Scientist: The target is an Arthrobacter protein containing an Activator of Hsp90 ATPase homologue 1/2-like C-terminal domain: MDTSLFSHAPREPEPAKNAEPVHCRVTVARDSREAFEGFTDLIHLWWPVESHSVAGEGSHVEFEDKVITETSIQDEVLVWGEILDWVPDSHLRLTWHPGTSPAASGELRIDFAEAAPGSTEIHLAHSGWENMPDGQQQRAAYAAGWPEVLARYVRFMGGPA

The starting binder is a nanobody: QVQLQESGGGVVGPGGSLRLACAFSGRINDNWLIAWFRQTPGEERDFVAAIRWPEGTLSYGDFVEGRFTITRDNAKNTVNLQMNFLKPEDTADYYCAAFEKKRGRWSLNYWGQGTQVTVSS

Modelled complex:
């Protein structure tokens, strides 16, 4: 089954009817500082670029101070989103448009909340579907894909406590 | 840029051990990270372990369960992966990769060619 977040064909431009954010929650046996660092500074070590990227095999993903980007094996830089809020160890918020136009982007919010000492719950919320021409198709794809992407993050962090 | 060469793969029985080496040439400083990954055909590449300068090891994937240890050997210019208590599911091509942080961006410098690890009875 193709679960790539970025493999959407253009669709008829009707607004999506389901505007509810896509939510995904995972827990790691790390404090919020480590969980945040693993999600951000170390994203290039766990993001599954072979199946969830614009540039495909060999690319890598990284946060910069204002954007998240993918860099291809030909050194082409592809912007996936722009940082709106960056609160270390707590949350980040960004626009989200991998493989599409920034003008029609969604919004991604990731919260890091200590669930217990040495344990952090990560809550991803992806919104903005109402105002996209293919929002319902994109929402469905991300609802299926985010759990797979975050499972890679959990594997990287060493699993739940 | 840093150049990488893997070695140490081979065939071993369940419960056995192997030591992989990623030999590097070039200068390593605070802006570098060398990582081991593994991949079986048709599947996503899995992170195994990494080491960054000057800090020590990074988190291991949950499949590792304390069985693998990454270390530096400065005398030999290698980053080594000691793999103990090997299981058939550890069978894969193992790759090292080097990343350098330039102007706030990680840049993939080099993937190695890989070294095959086969765990069979």
């Amino acid at each position: 089954m193709d679960t790539s977040l970025f493999s959407h064909a253009p669709r008829e431009p009707e607004p999506a009817k389901n505007a509810e954010p896509v939510h995904c929650r995972v827990t790691v046996a790390r404090d919020s500082r480590e969980a945040f660092e693993g999600f951000t500074d170390l994203i290039h070590l766990w993001w599954p670029v072979e199946s969830h990227s614009v540039a495909g095999e060999g690319s890598h993903v990284e946060f910069e101070d204002k954007v998240i980007t993918e860099t291809s094996i030909q050194d082409e830089v592809l912007v996936w989103g722009e940082i709106l809020d960056w609160v270390p160890d707590s949350h980040l918020r960004l626009t989200w448009h991998p493989g599409t136009s920034p003008a029609a982007s969604g919004e991604l919010r990731i919260d890091f909340a200590e669930a217990a000492p040495g344990s952090t719950e990560i809550h991803l919320a992806h919104s903005g579907w109402e105002n996209m021409p293919d929002g319902q198709q994109q929402r469905a794809a991300y609802a299926a894909g985010w759990p797979e992407v975050l499972a890679r993050y959990v594997r990287f962090m060493g699993g739940p406590a | 840029q840093v150049q990488l060469q893997e070695s140490g793969g081979g065939v071993v029985g369940p419960g056995g051990s192997l030591r992989l080496a990623c030999a590097f040439s070039g200068r390593i400083n605070d802006n570098w990270l060398i990582a081991w990954f593994r991949q079986t055909p048709g599947e996503e590449r899995d992170f195994v372990a990494a080491i960054r300068w000057p800090e020590g090891t990074l988190s291991y994937g949950d499949f590792v369960e304390g069985r693998f240890t990454i270390t530096r050997d400065n005398a030999k210019n290698t980053v080594n992966l000691q793999m103990n208590f090997l299981k058939p599911e550890d069978t894969a091509d193992y790759y090292c990769a080097a990343f350098e942080k330039k102007r706030g961006r990680w840049s993939l410098n080099y993937w190695g060619q890989g070294t095959q690890v086969t765990v069979s009875s």

Numbering each chain sequentially, without an antibody scheme, how does it sit?

Colleague: Every structure and outcome here is predicted, not measured. The binder's L33, F37, F47 and F99 gather around the target's helical L45. Its framework also meets target R152 and R155, while CDR2 reaches E37 and CDR3 spans D41, H44, E62 and E64.

Scientist: Binder K101 pairs with target D41, and N109 has no steady partner. Would K to R at position 101 with N to R at position 109 change binding?

Colleague: Yes, predicted binding is much weaker. No reliable pose emerges, so contacts cannot explain why.

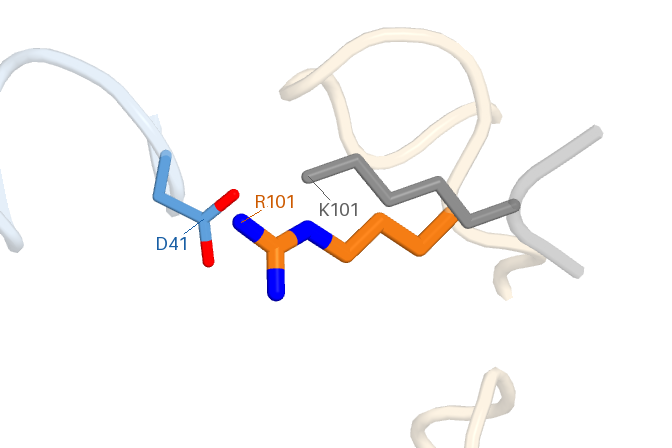
K to R at position 101 near target D41, overlaid on the earlier pose, with the old side chain gray, the new orange and target residues blue. In every panel, a dashed line is a polar contact in that particular model; only those that persist from model to model count as bonds in the text.

Scientist: Binder L33 rests on target L45, and R105 touches E62 and pairs with E64. Is L to P at position 33 with R to W at position 105 a gain, a loss or neutral?

Colleague: A large predicted loss, with no dependable placement. Proline may distort the backbone and tryptophan removes a charge, but their effects are not separated.

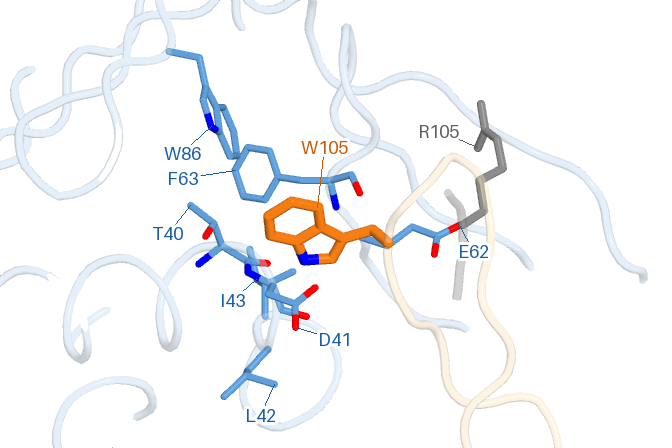
R to W at position 105, overlaid on the earlier pose near target D41, E62 and W86.

Scientist: Binder P54 lacks stable contacts, and L108 grazes target G58 and H60. Does binding rise with P to S at position 54 and L to S at position 108?

Colleague: Yes, predicted binding rises sharply, making this the current lead. Neither serine holds the target, but binder S59 now lies against target F156. The loops may settle better, though neither replacement can take sole credit.

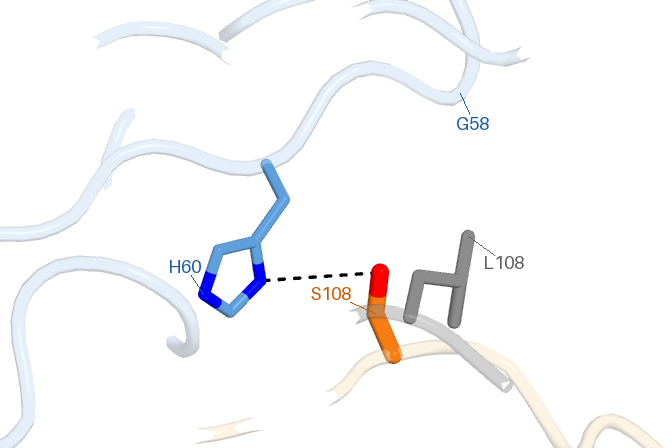
L to S at position 108, with target G58 and H60.

Scientist: Binder S59 hydrogen-bonds to target R30 and the F156 backbone, while F99 leans on H44 and L45. Would S to L at position 59 with F to P at position 99 make a difference?

Colleague: Yes, much weaker binding is expected, and the pose is uncertain. Losing a hydroxyl and an aromatic ring could undermine both patches.

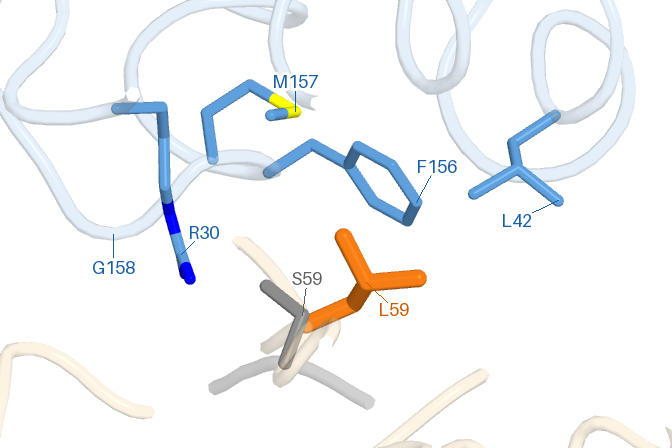
S to L at position 59, with target R30 and F156.

Scientist: Binder W106 touches target D41, H44, H60 and E62, hydrogen-bonding to D41's backbone. How would you label W to F at position 106 with F to L at position 99, beside target H44 and L45?

Colleague: A large computed loss, without a trustworthy pose. Hydrophobicity alone seems insufficient: phenylalanine lacks tryptophan's ring NH, and leucine has no flat face.

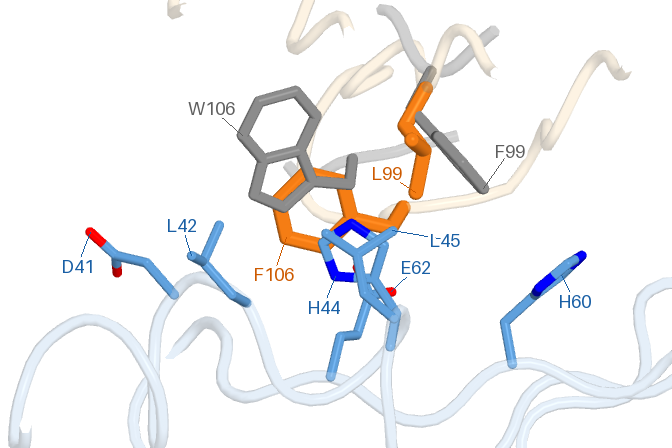
W to F at position 106 and F to L at position 99, with target D41, H44 and L45.

Scientist: Binder R52 and R105 pair with target E37 and E64, and F99 covers H44 and L45. Does binding rise with R to Q at position 52, F to H at position 99 and R to S at position 105?

Colleague: No, it is predicted to fall steeply, leaving placement unresolved. Lost charges and a more polar ring could each contribute.

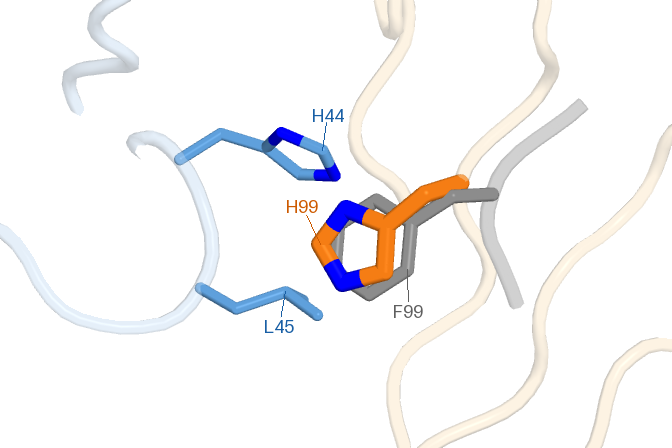
F to H at position 99, with target H44 and L45.

Scientist: Binder K101 and W106 both hold target D41. Would K to H at position 101 with W to L at position 106 alter binding?

Colleague: Yes, modelled binding is far weaker, with no convincing pose. Mostly neutral histidine probably replaces lysine poorly, and leucine cannot supply tryptophan's side-chain hydrogen bond.

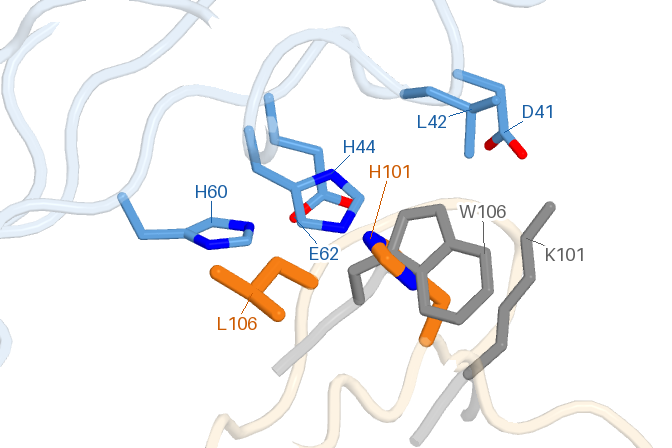
W to L at position 106 and K to H at position 101, overlaid on the earlier pose near target D41 and H44.

Scientist: Binder A50 skims target L45, and S59 bonds to R30 and F156. What label fits A to L at position 50 with S to T at position 59?

Colleague: A large predicted loss. Binder L50 meets target F156 and R52 gains a salt bridge to D41, but T59 only brushes its partners and binder F63 leaves target R155. Added bulk may displace the hydroxyl.

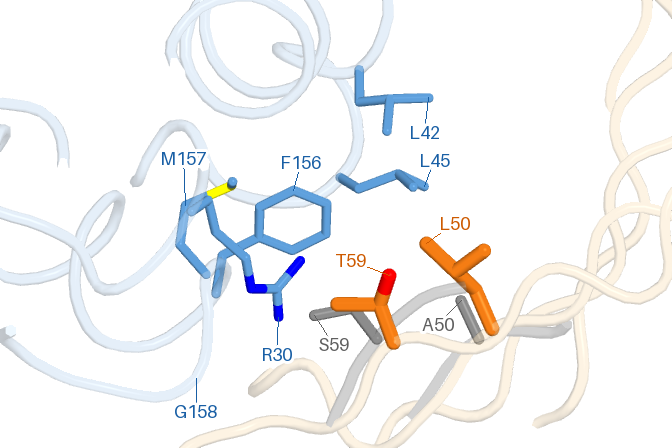
S to T at position 59 and A to L at position 50, with target R30, L45 and F156.

Scientist: Binder L33 contacts target L45, R105 pairs with E64, and S107 has no regular partner. Does binding rise with L to F at position 33, R to K at position 105 and S to P at position 107?

Colleague: No, computed binding drops greatly, and no clear pose results. Crowding, shorter reach or a constrained loop could be responsible.

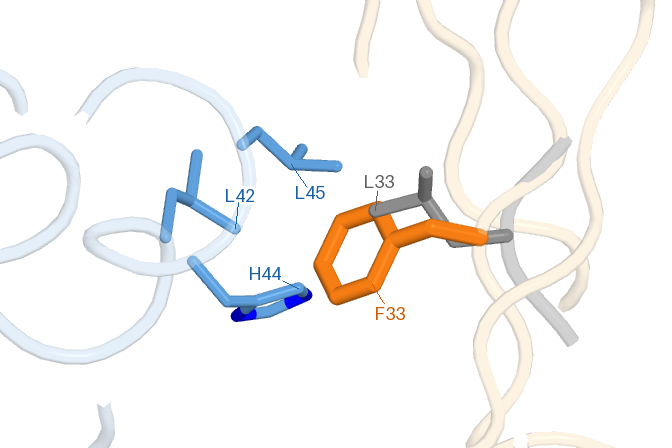
L to F at position 33, with target L42, H44 and L45.

Scientist: Binder F99 still covers target H44 and L45, R105 holds E64, and S107 is unengaged. Would F to D at position 99, R to L at position 105 and S to N at position 107 change binding?

Colleague: Yes, this mutant is predicted to bind far more weakly and cannot be placed reliably. Burying a carboxylate beside target L45 is probably costly, as may be losing the salt bridge.

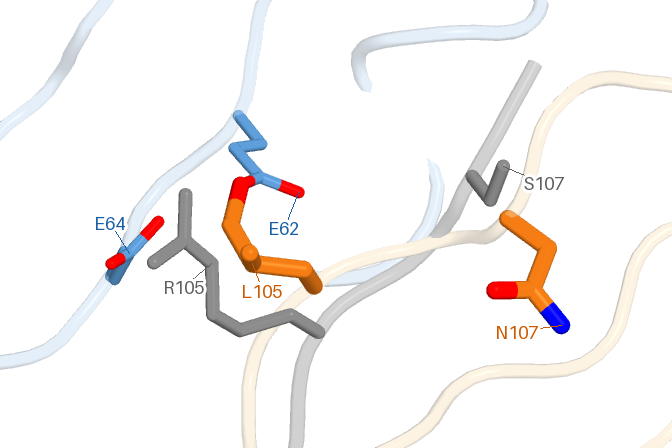
R to L at position 105 and S to N at position 107, with target E62 and E64.

Scientist: Binder G104 brushes target E62, and N109 holds nothing steadily. Gain, loss or neutral for G to D at position 104 with N to R at position 109?

Colleague: A predicted gain, and this becomes the current lead. D104 still only grazes target E62, while R109 lies against H60, plausibly extending the interface. The same arginine appears in the first mutant, so its company evidently matters.

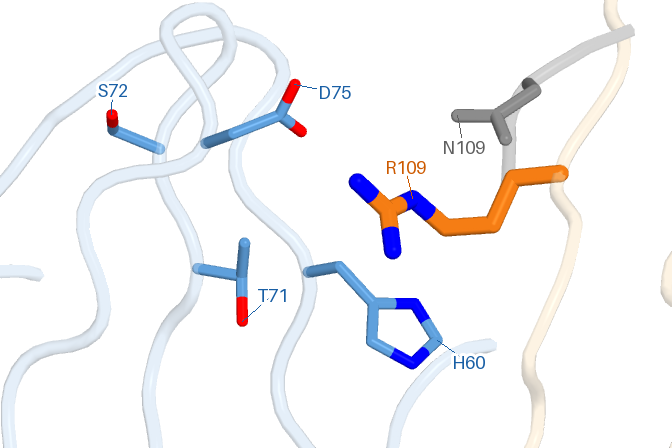
N to R at position 109, with target H60 and D75.

Scientist: Binder L58 rests on target L42, while N29 and G56 lack lasting contacts. Does binding rise with N to D at position 29, G to E at position 56 and L to I at position 58?

Colleague: Yes, predicted binding rises, and all three join the current lead. None steadily touches the target. Binder E44 regains a salt bridge to target R152 but loses its bond to S51's backbone, and binder D62 loses its salt bridge to R155. These contacts don't clearly explain the gain.

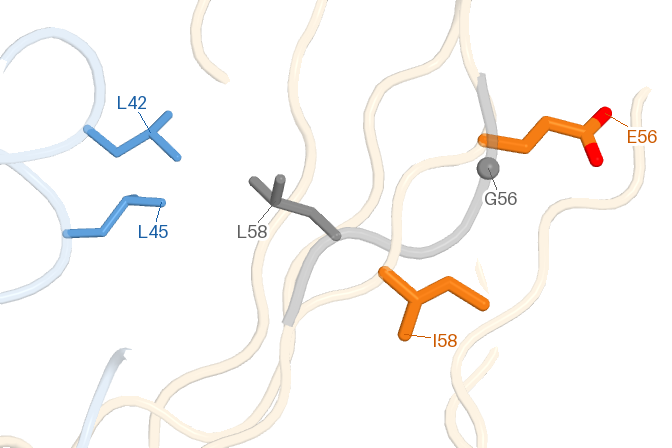
L to I at position 58 and G to E at position 56, with target L42 and L45.

Scientist: Binder S59 bonds to target R30 and F156, and R105 pairs with E64. Would S to D at position 59 with R to Y at position 105 affect binding?

Colleague: Yes, expected binding is much weaker. D59 disengages, and Y105 touches target E64 without a salt bridge. Aspartate's side chain cannot donate to a backbone carbonyl, which may outweigh any attraction to target R30.

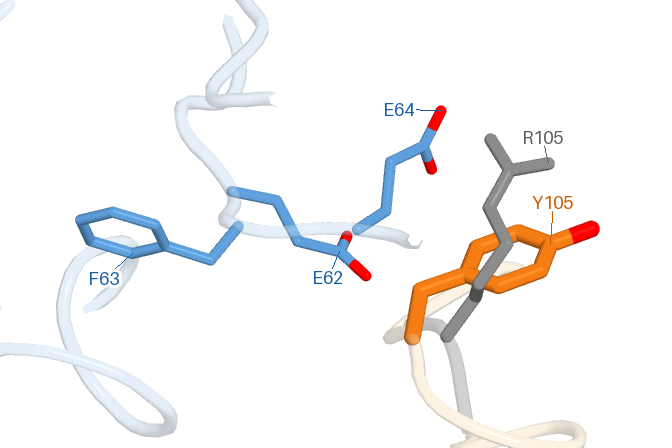
R to Y at position 105, with target E62 and E64.

Scientist: Binder K101, R105 and R109 now pair with target D41, E64 and D75, respectively. How would you label K to Y at position 101, R to G at position 105 and R to Y at position 109?

Colleague: About neutral in prediction, so the current lead stays. The pose differs, however: Y101 meets target H52 and S53, G105 grazes P98 and G99, and Y109 hydrogen-bonds to D134 and Q138. New contacts may compensate, so this doesn't show those charges are dispensable in the original pose.

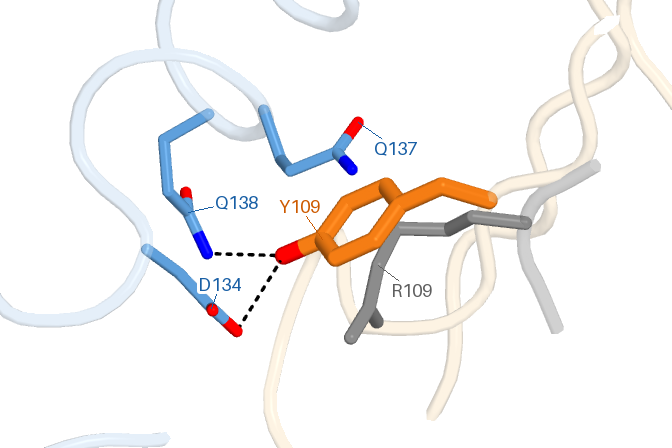
R to Y at position 109 near target D134, Q137 and Q138, with the old binder overlaid on the new pose.

Scientist: Binder R52 holds target E37, S59 holds R30 and F156, and R109 holds H60 and D75. Does binding rise with R to L at position 52, S to G at position 59 and R to I at position 109?

Colleague: No, modelled binding falls heavily. L52 rests against target E37 and L42, G59 skims F156, and I109 disengages. The pose shifts, bringing binder E55 near target E37, so repulsion may compound the lost polar bonds.

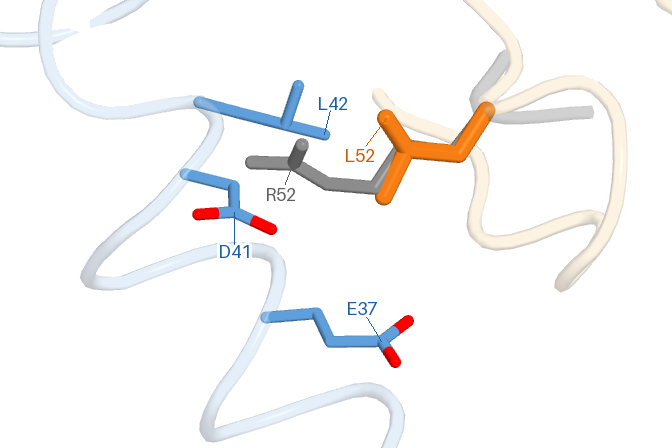
R to L at position 52 near target E37 and L42, with the old binder overlaid on the new pose.

Scientist: Binder K101 and R109 bridge to target D41 and D75. Would K to N at position 101 with R to S at position 109 change binding?

Colleague: Yes, it is predicted to weaken greatly. In a different pose, N101 bonds to target E50's backbone and S109 to Q137. The positive charges probably help anchor the original arrangement.

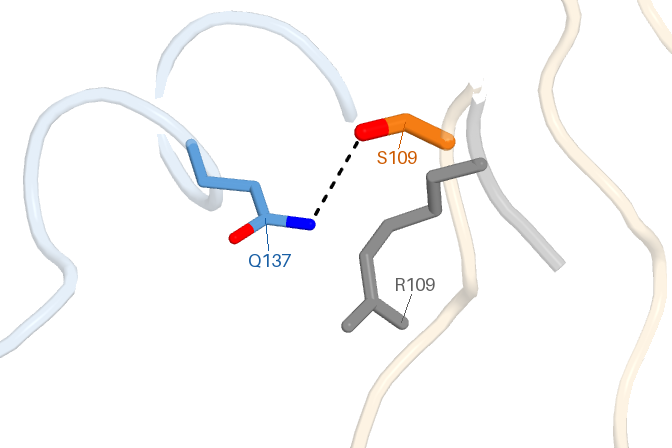
R to S at position 109 near target Q137, with the old binder overlaid on the new pose.

Scientist: Binder S54 has no stable partner, while R109 engages target H60 and D75. What label fits S to D at position 54 with R to Q at position 109?

Colleague: A large computed loss. Q109 hydrogen-bonds to target H60 but lacks the D75 pairing, and binder W106 loses packing against H60 and E62. New salt bridges elsewhere apparently don't compensate, and D54 may also contribute.

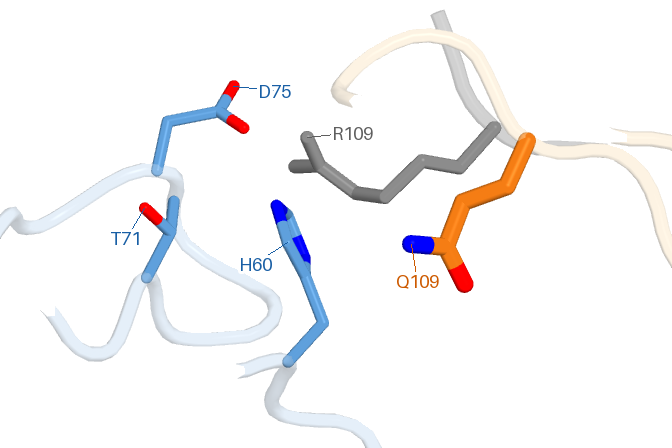
R to Q at position 109, with target H60, T71 and D75.

Scientist: Which design is best overall?

Colleague: The current lead, carrying D29, S54, E56, I58, D104, S108 and R109, is predicted to bind far better than the start, with a confidently modelled interface: QVQLQESGGGVVGPGGSLRLACAFSGRIDDNWLIAWFRQTPGEERDFVAAIRWSEETISYGDFVEGRFTITRDNAKNTVNLQMNFLKPEDTADYYCAAFEKKRDRWSSRYWGQGTQVTVSS

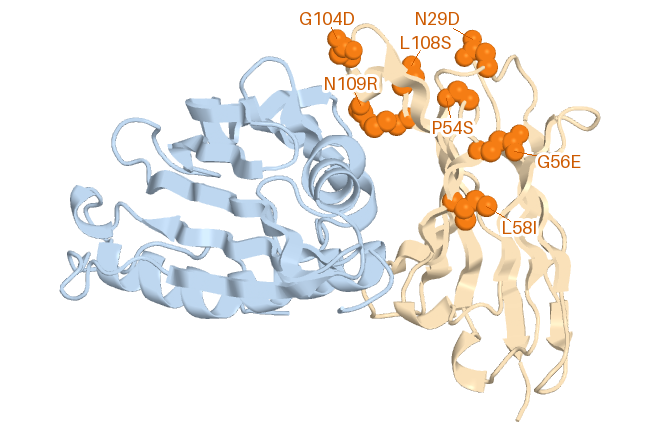
The final complex, with the target pale blue, the binder pale orange and changed side chains as orange spheres.

Scientist: What does this target want from a binder?

Colleague: The predictions favor hydrophobic binder residues L33, F37, F47 and F99 around target L45, with tryptophan at 106 against H44 and bonded to D41's backbone. They favor positive binder residues R52, K101, R105 and R109 facing target E37, D41, E64 and D75, and a small serine at 59 bonding to R30 and F156. Binder framework positions 44 to 46, 62 and 63 hold the target helix bearing R152 and R155.

Because replacements come in groups, individual preferences remain inferences. Still, the predictions argue against stripping those positive charges, replacing S59, or swapping the aromatics at 99 and 106. The gains come from changing the interface's margins while keeping its center intact.